# Substitutions in a minibinder against a Scardovia wiggsiae Fido domain-containing protein

## The target surface

The binder covers a mostly helical surface of a Fido domain-containing protein from Scardovia wiggsiae. Aromatic and aliphatic side chains lie there among polar and charged ones, and the bordering loops carry several aspartates. The 65-residue minibinder meets this surface mainly through its third helix, with further contacts from the preceding loop and from helix 1. All structures are computer models, and every effect on binding is predicted from them, not measured.

Target sequence: MCIRPVVIDDEIQIDALVEDIARFHNDAIKIKGYAGSAAERDKRQLQEKQHLKTVLDNVFHPLFGTPLENRFKDAFAQLAHCMVIIAKDHIFLDGNKRTAVKCMSIWYNYGVNLDIDDPPDPEKNLIYKWIEGIVKKERTETELADYLRQHQTPADTNN

Starting binder: SAKEKFRELEKEAKEAIKNNDEKKLEETLERIEKVAEEDKGSDQIKAIGYFMIILLKYEFKKARQ

Folding the sequences together gives this model.
């Protein structure tokens, strides 16, 4: 089944997603806090959120007369791209791949239903291993998109 | 399961949006948050719930424009 790329062109909505992703990143890494002073930590968090906002704008917002359908074949290509960019862009000091996996949950709300487990152990998490392989240049973003597309399940009765 | 509860609550929230019932929507969103927080040991369920809340709020905002 082909699902169109998700468009979000409201900056307030993008900011809200940024806050939630940053919160899930903090939960995923479970550190006592960043090193350094409170001011240094606040500055780093602001830079992380600004960087994440740039990524989400690129994923969800059409660019200069170029519809998202010209950039992404479907929602699976879009989701794969989003996860790969988050994992590779060094947004956070740690936990970028784990955070990228969590972003699949955004697409659940747009009808992308995937029969894929999300175990906490990275060695057992197939999507984490896919992303790791892409970072190591052993796999491609296109292969990940194909994998996601092949693991879609029938939508529930709300489709 | 938690996903089944989310789908039921999403349906209630969308009906509240259709009826322009902000009070019912807010009550339903609180129930979604409760489901997300009660599913210990699944970060995916928590993520789904919180993203659902944000997206329903956005849908309500768009419906009122």
């Amino acid at each position: 089944m082909c699902i169109r790329p998700v468009v979000i062109d409201d900056e307030i909505q993008i900011d809200a997603l940024v806050e939630d992703i940053a919160r899930f990143h903090n939960d995923a890494i479970k550190i006592k806090g960043y090193a350094g002073s409170a001011a240094e930590r606040d500055k780093r968090q602001l830079q992380e959120k600004q960087h994440l906002k740039t990524v989400l704008d690129n994923v969800f917002h059409p660019l200069f007369g170029t519809p998202l359908e010209n950039r992404f074949k479907d929602a699976f290509a879009q989701l794969a791209h989003c996860m790969v960019i988050i994992a590779k862009d060094h947004i956070f000091l740690d936990g970028n791949k784990r955070t990228a996996v969590k972003c699949m949950s955004i697409w659940y709300n747009y009808g992308v239903n995937l029969d894929i487990d999300d175990p906490p152990d990275p060695e057992k998490n197939l999507i984490y291993k896919w992303i790791e392989g892409i970072v190591k240049k052993e796999r491609t973003e296109t292969e990940l998109a194909d994998y996601l597309r092949q693991h879609q399940t029938p939508a529930d009765t709300n489709n | 399961s938690a996903k089944e509860k989310f789908r039921e609550l999403e349906k209630e929230a969308k009906e509240a949006i259709k009826n322009n019932d902000e009070k019912k929507l807010e009550e339903t969103l609180e129930r979604i948050e409760k489901v997300a927080e009660e599913d210990k040991g699944s970060d995916q369920i928590k993520a789904i719930g919180y993203f659902m809340i944000i997206l329903l709020k956005y849908e309500f905002k768009k419906a009122r424009q």

Each mutant is compared with its parent, the best design up to that point. The parent changes only where stated.

## Helix 1 and the middle of helix 3

R7S is expected to reduce affinity. In helix 1 of the parent, R7 hydrogen-bonds to target Y108 and N113 and forms a salt bridge with target D156. Serine is probably too short to span that gap, although the model cannot place it reliably.

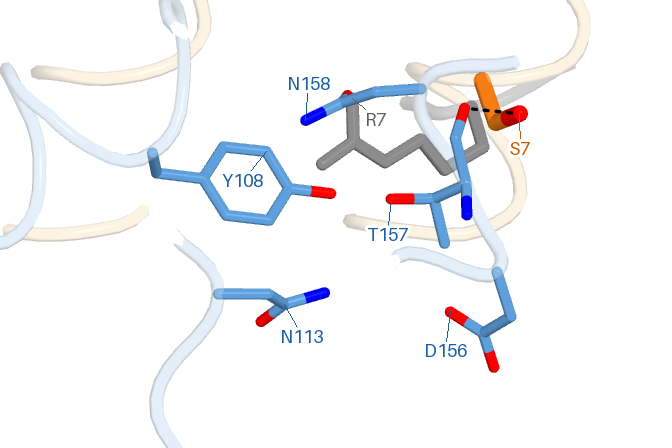
R7S near target Y108, N113 and D156, with the old side chain in gray, the new one in orange and target residues in blue. Throughout, dashed lines are the polar contacts of just the one model drawn; the text counts only contacts that most of the models share.

F51Y leaves predicted affinity about the same. The phenylalanine in helix 3 lies against target L17, D20, I21, F24, S105 and I106. Tyrosine keeps L17 but otherwise shifts to target N109 and Y110, hydrogen-bonding to the latter. The backbone of binder I48 also gains a bond to N109, so new polar contacts may offset the lost packing.

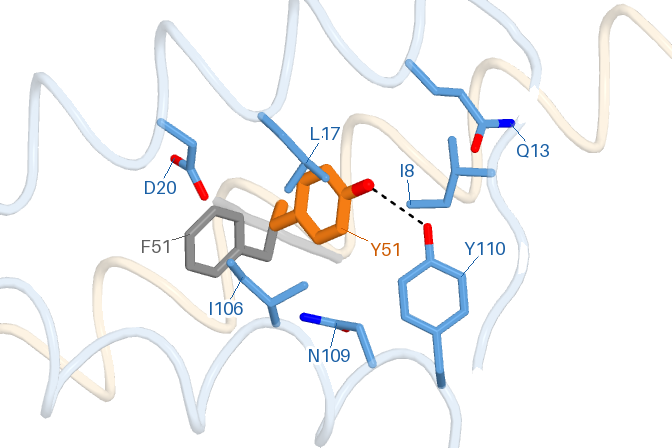
F51Y among target L17, D20, I106, N109 and Y110.

For K46L, the predicted effect is neutral. The lysine, early in helix 3, only grazes target F24, whereas leucine rests against the ring. This added nonpolar contact brings no evident benefit.

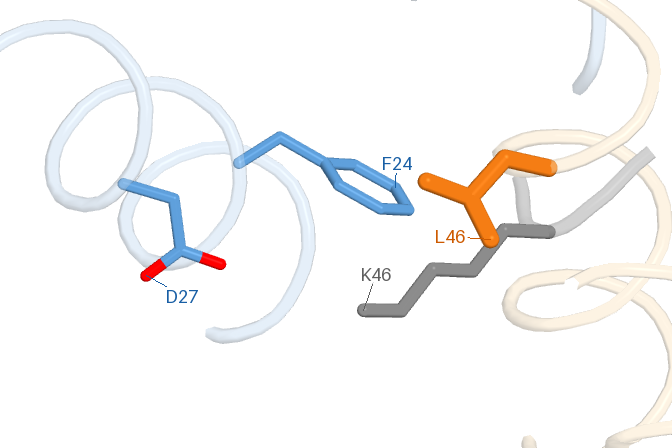
K46L beside target F24 and D27.

Y50E comes out level with the parent in the prediction. Glutamate preserves this helix 3 position's contact with target F24 and adds a salt bridge to target R23. It also approaches target D20, so attraction and repulsion may roughly cancel.

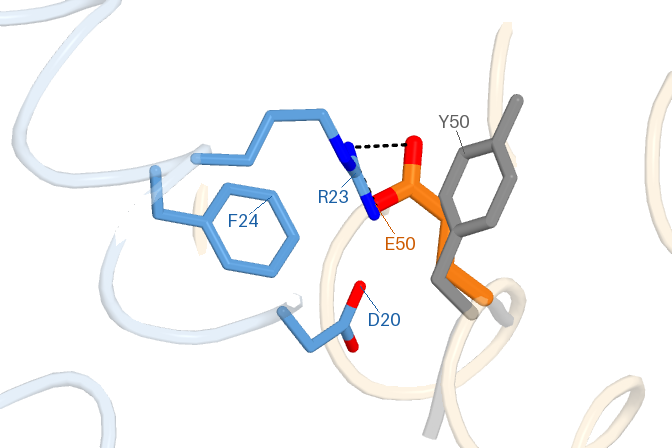
Y50E with target D20, R23 and F24.

F51V outperforms the parent in silico by a wide margin. Valine retains contact with target F24, S105 and I106, gives up L17, D20 and I21, and adds N109. At the start of the same helix, binder Q44 gains hydrogen bonds to the backbone of target V101 and S105. A compact nonpolar side chain plausibly lets the helix seat better than an aromatic ring does. This mutant becomes the parent.

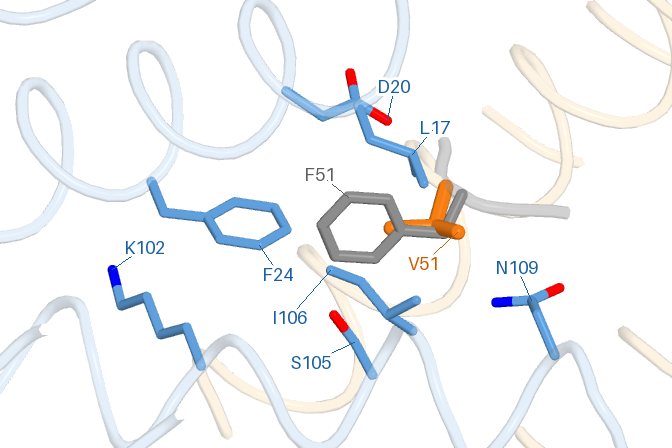
F51V facing target L17, D20, F24, S105, I106 and N109.

The predicted effect of L55F is negative. One turn beyond binder V51, leucine sits against target Q13, N109 and Y110. Phenylalanine keeps these partners and reaches target L17, but binder Q44 loses contact with target M104. The larger ring may shift the helix enough to outweigh its extra packing.

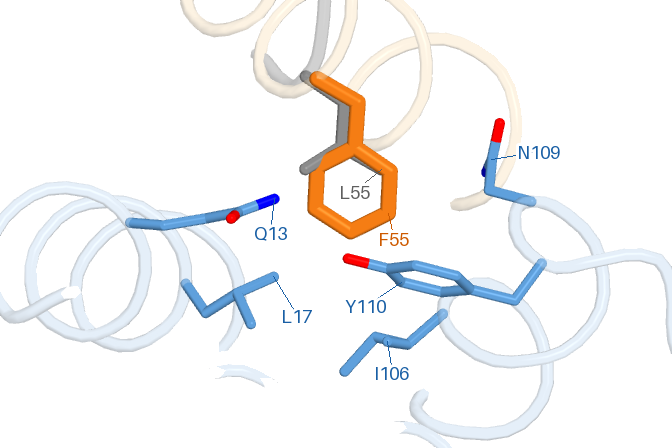
L55F with target Q13, L17, N109 and Y110.

## The loop before helix 3

G41D is expected to enhance affinity. Neither glycine nor aspartate does more than brush target D118, P119 and P120. However, the backbone of binder D43 gains hydrogen bonds to target K102 and to the backbone of D118. Aspartate, being less flexible than glycine, may favor a loop shape that allows these bonds. They apparently outweigh some lost packing by binder Q44 and the closeness of the like charges on D43 and D118. G41D is carried forward with F51V.

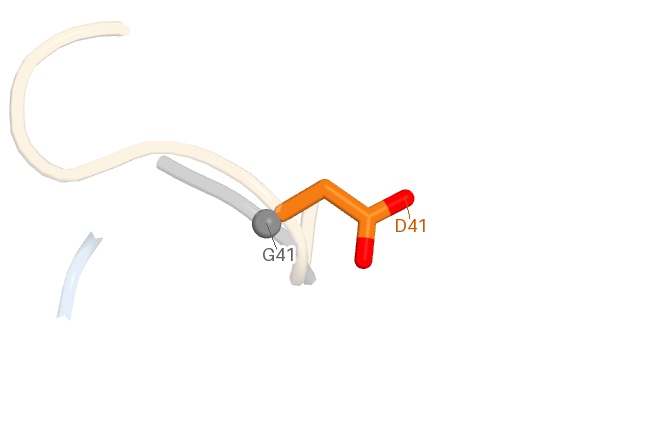
G41D, with no target residue near enough to be drawn.

S42Y comes out far behind in the prediction. Serine lies at the fringe of target D118 and P120, whereas tyrosine settles against target D27. Binder D43 loses its backbone bonds to target K102 and D118, along with its salt bridge to K102. Accommodating the ring seems to cost the loop its polar attachment, despite new contacts from binder Q44.

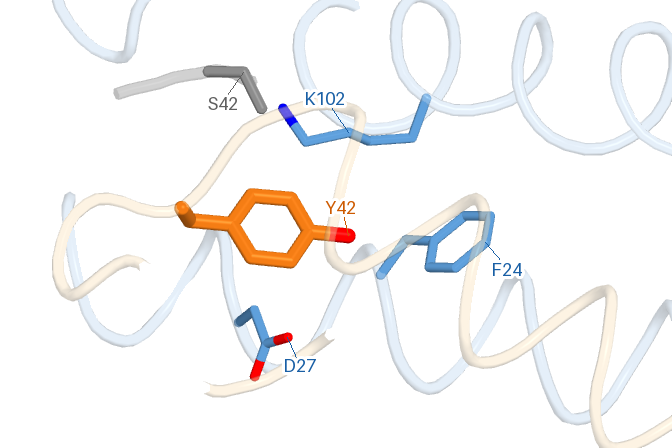
S42Y near target F24, D27 and K102, with the old binder superimposed on the new pose.

## The later turns of helix 3 and the preceding loop

For I54S, the predicted effect is positive. Isoleucine contacts target A16, while serine hydrogen-bonds to target D20, suggesting that a small hydroxyl suits this acidic neighborhood better than a branched hydrocarbon. Binder V51 and Y58 also gain packing against target D20 and I12, respectively, although binder R7 no longer rests on target Y108. The parent is now G41D/F51V/I54S.

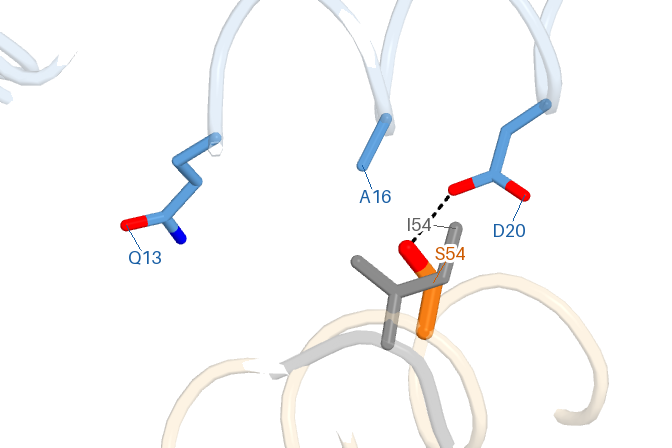
I54S opposite target Q13, A16 and D20.

D41L underperforms severely in silico. The aspartate has only marginal contact with the target, and leucine makes no consistent contact. Binder D43 loses the backbone bonds to target K102 and D118 that appeared with G41D, and binder R7 loses its salt bridge to target D156. This supports an indirect role for position 41 in shaping the loop.

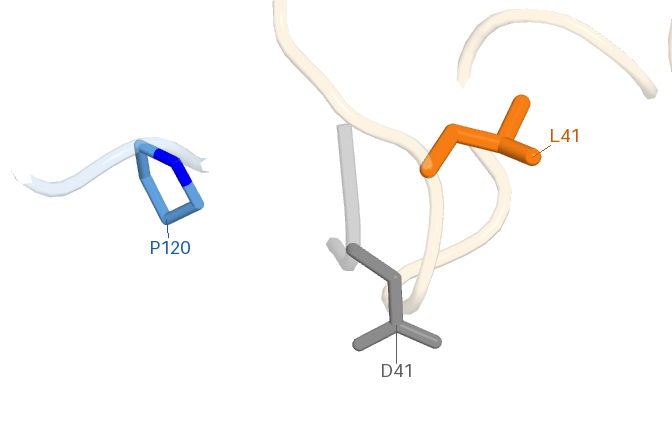
D41L near target P120.

## Helix contacts along the edges of the site

Y50F has no appreciable predicted effect. Either ring at this helix 3 position lies against target R23, so the tyrosine hydroxyl appears dispensable.

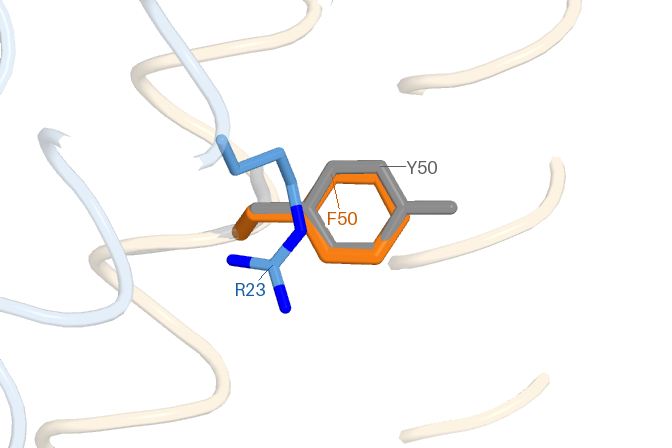
Y50F beside target R23.

R7K performs much like the parent in silico. Lysine keeps the positive charge in helix 1 but only skims target Y108 and D156, without arginine's hydrogen bonds or salt bridge. The contacts do not explain this tolerance. Given the result for serine, a long, positive side chain may matter more than any particular bond.

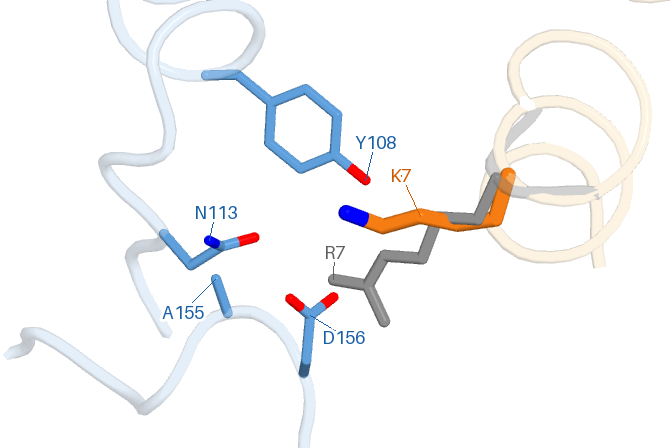
R7K with target Y108, N113 and D156.

L55I is expected to leave affinity essentially unchanged. Isoleucine loses target Q13 but stays against N109 and Y110. An aliphatic side chain of leucine's size seems sufficient at this point on helix 3.

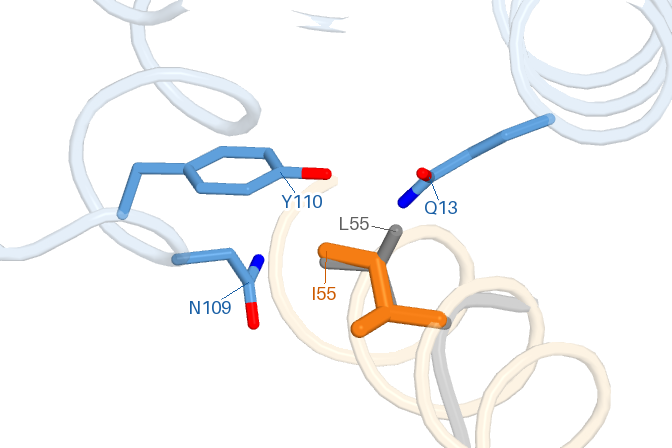
L55I with target Q13, N109 and Y110.

## The start and middle of helix 3

Q44F is expected to reduce affinity sharply. Glutamine, at the start of the helix, hydrogen-bonds to the backbone of target V101 and S105. Phenylalanine lies against target M104, S105 and D118, but its ring cannot form those bonds. Neighboring binder D43 also loses its backbone bonds to target K102 and D118. Nonpolar contact appears to be a poor replacement for this network.

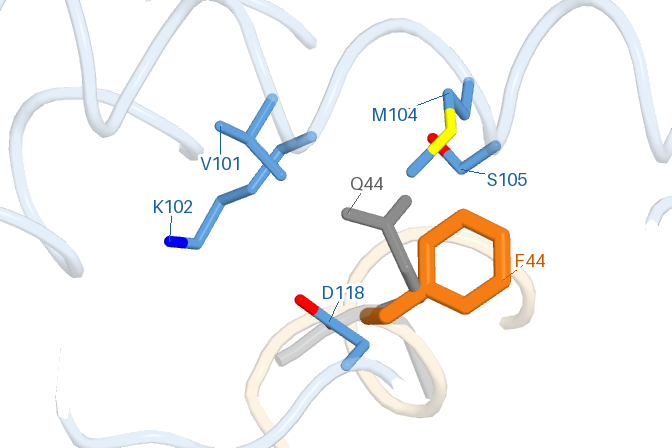
Q44F among target V101, K102, M104, S105 and D118.

M52N roughly ties with the parent in the prediction. Both side chains make only glancing contact with target N109, consistent with a minor role for this helix 3 position. Binder R7 loses its hydrogen bonds to target Y108 and N113, again with no apparent penalty.

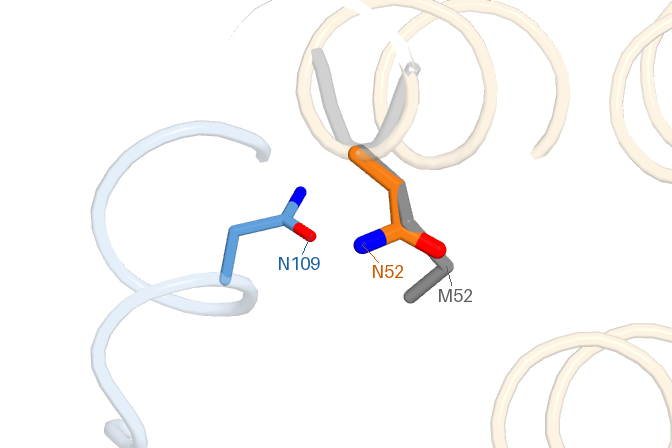
M52N near target N109.

V51L comes out behind in the prediction. Leucine keeps valine's contacts with target D20, I106 and N109 but loses F24, and binder L55 parts from target Q13. Together with the results for phenylalanine and tyrosine, this suggests that the middle of the helix fits less well with side chains larger than valine.

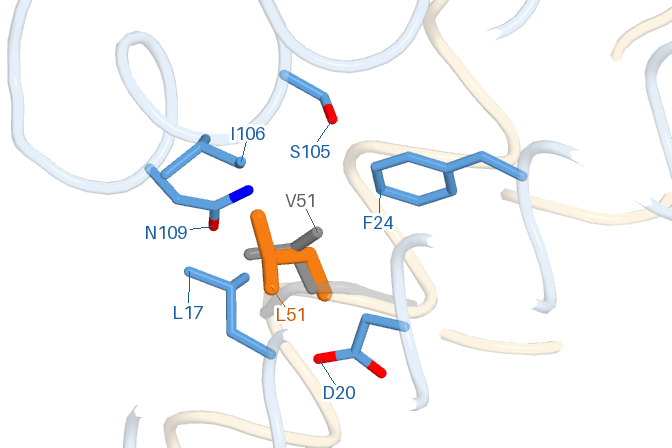
V51L facing target D20, F24, I106 and N109.

## The complete interface

The best design of the series is G41D/F51V/I54S. It comes out far ahead of the starting binder in the prediction, and its interface is modelled with confidence.

Final binder: SAKEKFRELEKEAKEAIKNNDEKKLEETLERIEKVAEEDKDSDQIKAIGYVMISLLKYEFKKARQ

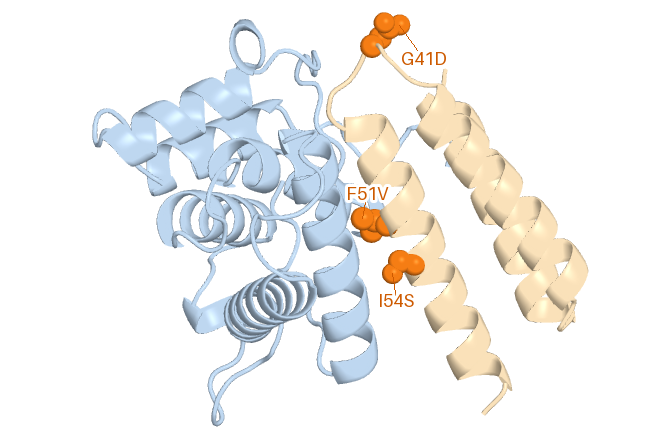
The final complex, with the target in pale blue, the binder in pale orange and the side chains that differ from the start as orange spheres.

The predictions favor a helix that presents modestly sized nonpolar side chains to the target's helices. Binder A47, I48, V51 and L55 cover target F24, S105, I106, Y108, N109 and Y110, while binder Y58 extends the contact to target D10, I12 and Q13. Valine is the best residue tested at position 51, and leucine or isoleucine serves at 55. At 54, a serine that can bond to target D20 is preferred to isoleucine.

Around this core, the favored contacts are largely polar. Binder Q44 bonds to the target backbone, and binder D43 engages target K102 and D118, probably helped by aspartate at binder position 41. Position 7 does well with arginine or lysine near target D156. Binder positions 46, 50 and 52 tolerate the substitutions tested.

The predictions argue against serine at binder position 7 and against added bulk at 51 or 55. They weigh most heavily against large hydrophobic or aromatic side chains at 41, 42 and 44, each of which comes with the loss of the loop's backbone hydrogen bonds to target K102 and D118.